# Designing a minibinder against a TetR family regulator

The target was the C-terminal domain-containing protein of a TetR family transcriptional regulator from Kribbella sancticallisti.

Target sequence: KENLFREAVAYYNDPQRSPTTRALRDQPTARAAVESMLRDNARLYTDPDNPRGCLIVLAGTTYTPDSEPVKDLLKDLRCRDLGDLLQRLHEASVDGELPHHVEPAALARFVITILQGLSIQARDGASLEQLNAVIHQTMRAWDHLTTA

The starting binder was a helical protein of 93 residues: SSMLKEMAEKRAEKGAELIEKVVNDDSLDHSEKQRLLNRAFVHFLTAFDLYKLAGESAQIVIEVMEEIAGKLDKKSREKAERFIAQAKRSANR

Here is the predicted structure of the unmutated complex.
């Protein structure tokens, strides 16, 4: 069971399969990238047929000392999202999409906090509709935070 | 903290690879060189923030950003210099 879990995490740790990686790469603005990232991950977190989503939702589970490498792997996945988002927000800042007063690091932490909270809510039974309601409020907050 | 430092180092390495290409690839025209320099600058901005979050010194990153800015066309250089000034203020806090 722990071995199967570890194998699933390793198999689905591929950045090419990550909704975060695709959204941040493929969307033309940081706003669109963040919204797509949140909505695509919410679909992943609430899809009972997707092993990667089930695995990420369970990531908050406390493991025994014997499962420490799995815990470290999940921590690495979360840190990768922060770094990728931070890069994208710096691109947006240099391109002029984000006003100069917006600090990319603070905005990145805000978005990542919401993303991680979505996964916890999904673990606790929240539906995609309920997660999308949170995302709607997040994008309203984004608009206020990024006003010039 | 050691994870954030490793991420910062990887971003700096990517920026350095782009600078190396600008210096070494004689087939690049001026516009292509400018695009690569701007991309490198963004990688170093990201590295700067990651080093700060890790509690590490980012002074070397500021120095590299200054060198990149010196190679940019005037409009891009002035913009880069504003970001550098902001980074220096942030580093002093």
């Amino acid at each position: 069971k722990e071995n199967l879990f570890r194998e699933a995490v390793a198999y689905y740790n591929d950045p090419q399969r990550s909704p975060t990686t695709r959204a941040l790469r493929d969307q033309p603005t940081a706003r669109a990238a963040v919204e797509s990232m949140l909505r695509d991950n919410a679909r992943l977190y609430t899809d009972p047929d997707n092993p990667r989503g089930c695995l990420i939702v369970l990531a908050g589970t406390t493991y025994t000392p014997d499962s420490e490498p799995v815990k470290d792997l999940l921590k690495d996945l979360r840190c990768r999202d922060l770094g990728d988002l931070l890069q994208r927000l710096h691109e947006a800042s240099v391109d002029g999409e984000l006003p100069h007063h917006v600090e990319p690091a603070a905005l990145a932490r805000f978005v990542i906090t919401i993303l991680q909270g979505l996964s916890i809510q999904a673990r606790d039974g929240a539906s995609l509709e309920q997660l999308n309601a949170v995302i709607h409020q997040t994008m309203r907050a984004w608009d206020h935070l990024t006003t010039a | 903290s050691s994870m954030l430092k490793e991420m910062a180092e990887k971003r700096a390495e990517k920026g350095a690879e782009l600078i190396e290409k600008v210096v070494n690839d004689d087939s690049l025209d001026h516009s292509e060189k400018q695009r690569l320099l701007n991309r490198a600058f963004v990688h170093f901005l990201t590295a700067f923030d990651l080093y700060k979050l890790a509690g590490e010194s980012a002074q070397i990153v500021i120095e590299v950003m200054e060198e990149i800015a010196g190679k940019l066309d005037k409009k891009s250089r002035e913009k880069a210099e504003r970001f550098i000034a902001q980074a220096k203020r942030s580093a002093n806090r």

The site ran along the target's helical surface from D72 to V94, continued through the H100–E103 loop, and reached A105 and R109. Binder helix 1 lay near target C79 and D84, helix 2 crossed L86, Q87 and H90, and helix 4 approached V94 and H100. All structures and effects described here came from computational prediction, not measurement. Each design was built on the best so far, the incumbent, and compared with it.

## The edges of the site

L53V was predicted to diminish binding. Both leucine and valine at this helix 2 position only grazed target R109, so the contacts did not explain the loss.

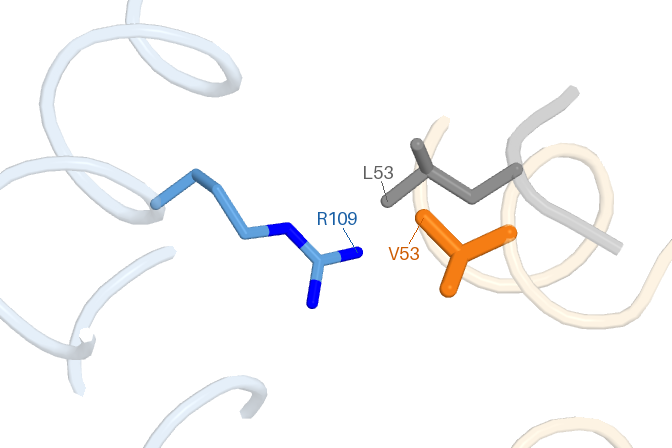
L53V near target R109, with the old side chain in gray, the new one in orange and target residues in blue. The close-ups each come from a single predicted structure, whose polar contacts are dashed; only those that persist from model to model count as bonds in the text.

L4A left predicted binding about the same. Alanine gave up a marginal helix 1 contact with target L82, while binder M7 gained packing against target R80. The leucine stayed.

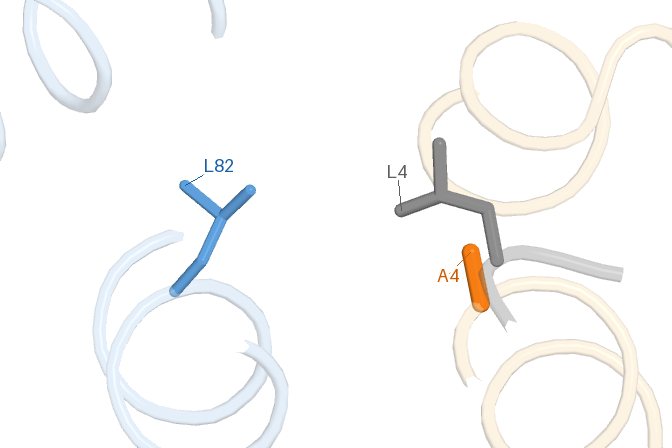
L4A beside target L82.

M3K also made little predicted difference and was set aside. Lysine lay against target D76 and C79 as methionine had, and its charge brought no salt bridge.

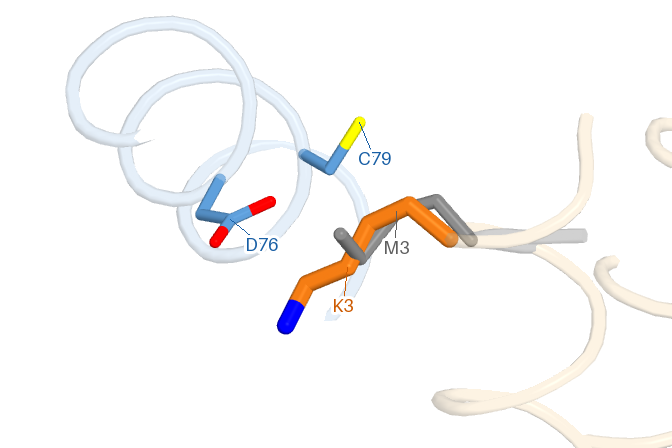
M3K with target D76 and C79.

With L53R, predicted binding was far weaker. The model could no longer place the binder confidently. Arginine would put a positive charge near target R109, so repulsion was a plausible cause.

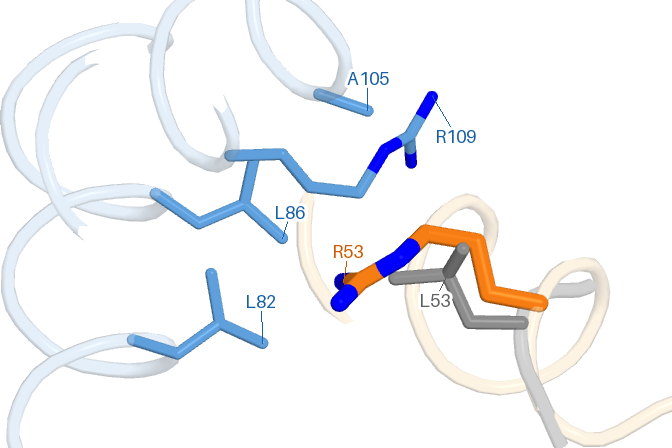
L53R laid onto the earlier pose, with target L82, L86, A105 and R109.

## Helix 2 across the middle of the site

M3D/V42K/T46A was predicted to diminish binding sharply, again leaving no reliable pose. In the incumbent, binder M3 had touched target D76 and C79, V42 had rested on H90, E91 and V94, and T46 had packed against L86 and Q87 while hydrogen bonding to the latter. An acid beside D76, a charge in the valine's place or the loss of threonine's contacts could each have hurt, but their effects could not be separated.

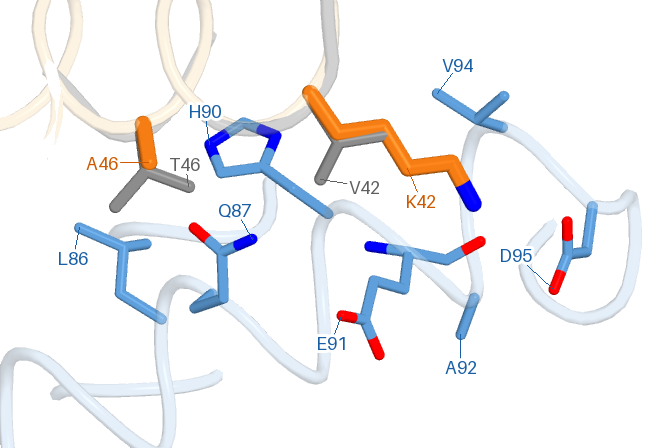
V42K and T46A laid onto the earlier pose, with target L86, Q87, H90, E91 and V94 among the residues drawn.

H43F was predicted to boost binding and became the incumbent. Histidine had hydrogen bonded to target Q87, whereas phenylalanine packed against it. Binder R11 also gained hydrogen bonds to Q87 and the backbone of target G83. The ring may have covered the glutamine while leaving its amide free for another partner.

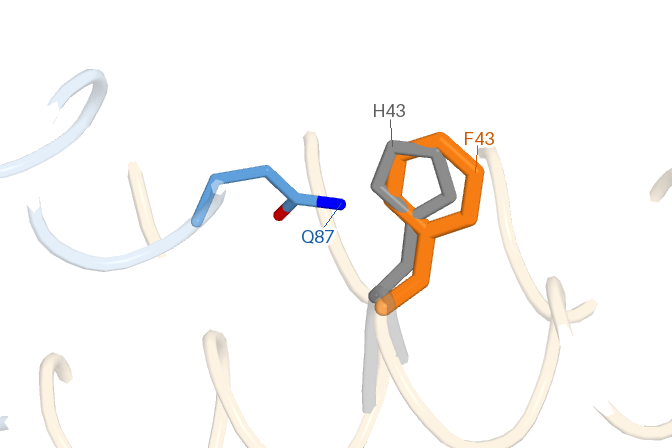
H43F against target Q87.

Adding L53M made predicted binding stronger, and it too was carried forward. Leucine had only brushed target L82 and R109, but methionine packed against A105. A long, flexible, neutral chain seemed to suit this spot, where valine was probably too short and arginine carried an unfavorable charge.

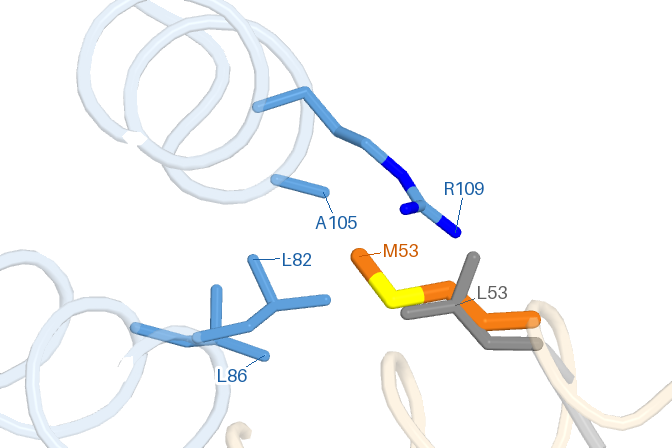
L53M with target L82, L86, A105 and R109.

## Helix 1 and the contact with target H90

M3H had no clear predicted effect and was not retained. Histidine kept methionine's contacts with target D76 and C79 and reached K75, while binder M53 gained packing on target R109. The added contacts brought no evident advantage.

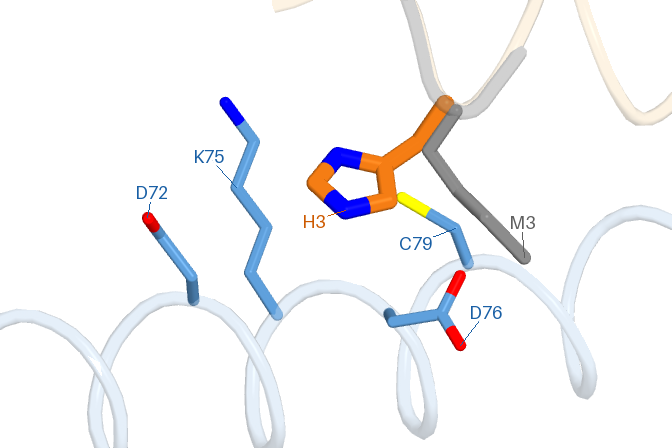
M3H with target D72, K75, D76 and C79.

For K10E, predicted binding was essentially unchanged, so the incumbent stood. Neither side chain made steady contact with the target, which probably explained the tolerance of a charge reversal. Binder M3 lost its packing on target C79 without apparent cost.

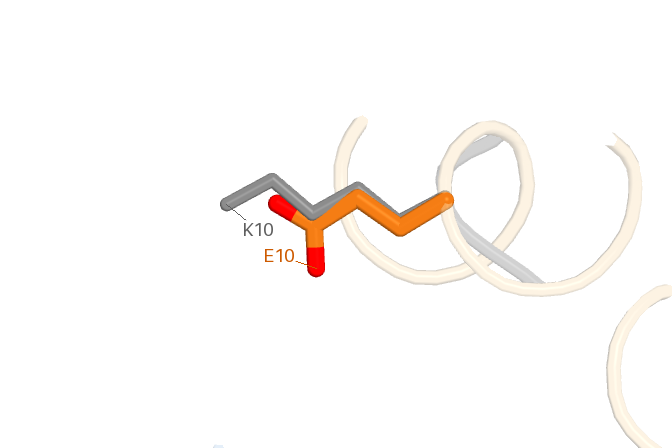
K10E, with no target residue close enough to be drawn.

The D49V design was predicted to bind far more weakly, and its placement became uncertain. The aspartate in helix 2 had fitted against target L86 and A105 and hydrogen bonded to H90. Valine could offer nonpolar packing but no side-chain hydrogen bond, suggesting that this position needed a polar partner for the histidine.

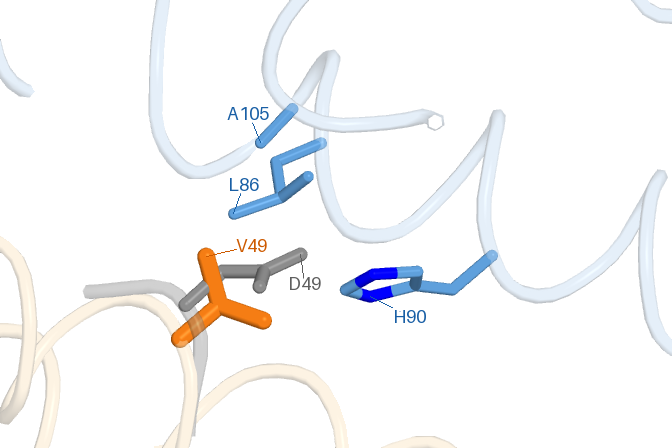
D49V with target L86, H90 and A105.

## The flanking helices and the target loop

The predicted effect of M3H/R11K/Q86K was positive, making this design the new incumbent. Binder H3 extended methionine's contacts to target D72 and K75. K11 preserved arginine's salt bridge to target D84 and hydrogen bond to Q87, and packed against G83. In helix 4, K86 kept glutamine's hydrogen bond to the backbone of target H100, added one to that of V102, and packed against H100.

Elsewhere, binder L4 replaced M7 against target C79, binder L50 gained contact with target G83, and binder E6 came close to the like-charged target D76. Since M3H alone had been neutral, the lysines may have contributed, but no single mutation could be credited.

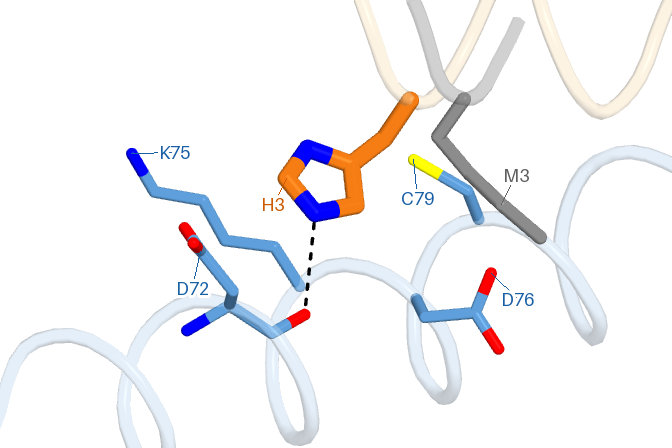
M3H, one mutation of this design, with target D72, K75, D76 and C79.

L50R/R82E/K86R made predicted binding much weaker. Binder R50 retained leucine's packing on target G83 and L86 and added a hydrogen bond to the C79 backbone. Binder E82 scarcely reached target H100, on which arginine had rested, and R86 kept the loop hydrogen bonds but lost its packing on H100. Binder E6 no longer lay close to target D76. Burying a charge at position 50 or loosening the hold on H100 might have caused the loss, though neither was tested alone.

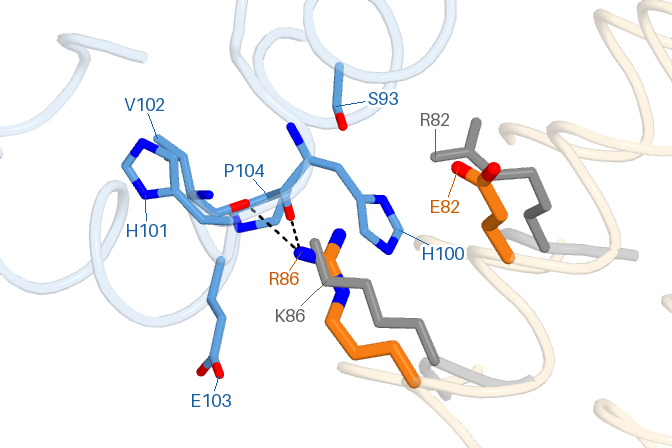
K86R and R82E with target S93 and the H100–P104 stretch.

R93M left predicted binding much as it was and was not adopted. The binder's terminal residue lost its salt bridge to target E103, while binder K79 gained packing on target V94. That peripheral ion pair appeared dispensable.

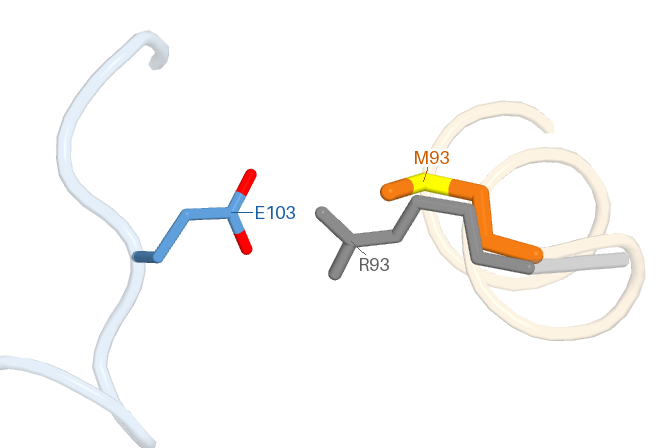
R93M near target E103.

## Side chains along helices 2 and 1

With F43Y, the predicted effect was neutral, and phenylalanine remained. Both rings packed against target Q87, and the added hydroxyl made no new hydrogen bond.

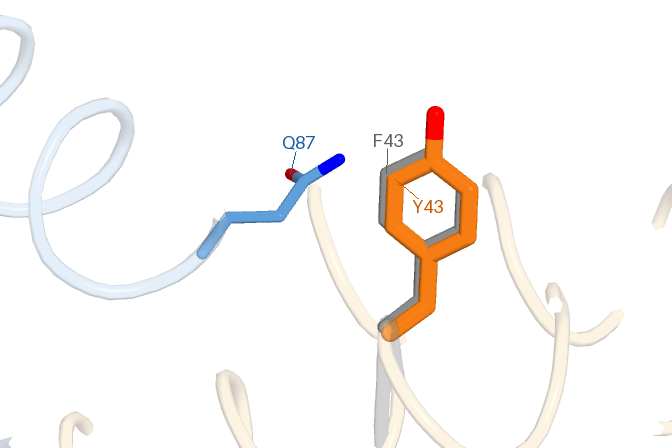
F43Y against target Q87.

D49N was predicted to diminish binding. Asparagine preserved the hydrogen bond to target H90 but lost the packing on L86 and A105. Binder T46 gained contact with H90, and binder K86 exchanged packing on target H100 for a salt bridge to E103. Together with the larger loss for valine, this suggested that the hydrogen bond mattered, but that aspartate's charge or fit mattered too.

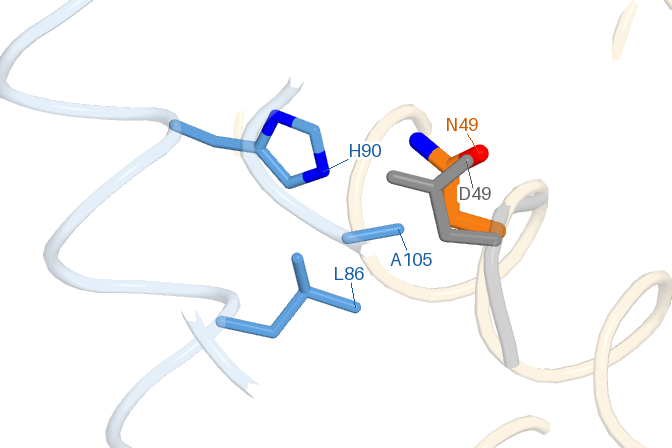
D49N with target L86, H90 and A105.

M7L produced no appreciable change in predicted binding and was not kept. Methionine had packed against target R80, and leucine packed against C79 instead, apparently an even exchange.

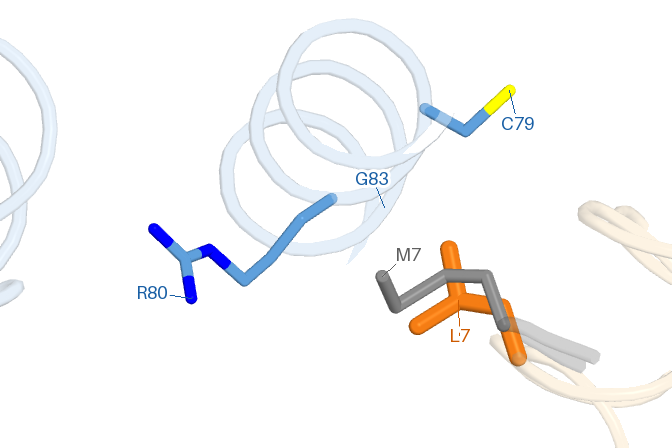
M7L with target C79, R80 and G83.

## The complete interface

The best design carried M3H/R11K/H43F/L53M/Q86K. It was predicted to bind far more tightly than the starting binder, with a confidently modelled interface.

Final sequence: SSHLKEMAEKKAEKGAELIEKVVNDDSLDHSEKQRLLNRAFVFFLTAFDLYKMAGESAQIVIEVMEEIAGKLDKKSREKAERFIAKAKRSANR

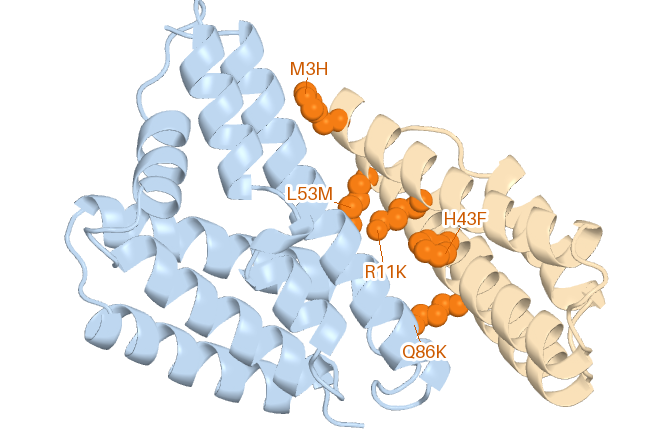
The final complex, with the target in pale blue, the binder in pale orange and the side chains that differ from the start as orange spheres.

The predictions favored an interface centered on binder helix 2. Position 49 did best with aspartate facing target H90, position 43 with phenylalanine or tyrosine against Q87, and position 53 with methionine reaching A105. Binder V42, T46 and L50 supplied the surrounding packing, although the evidence for keeping them came only from combined mutations.

On the flanks, the favored design used binder K11 to pair with target D84, K86 to hydrogen bond to the loop backbone, and R82 and F83 to cover H100. Binder positions 3, 4, 7, 10 and 93 tolerated the single substitutions tried. The predictions argued against valine or arginine at 53, valine or asparagine at 49, and the combinations that put charges in place of V42 or L50.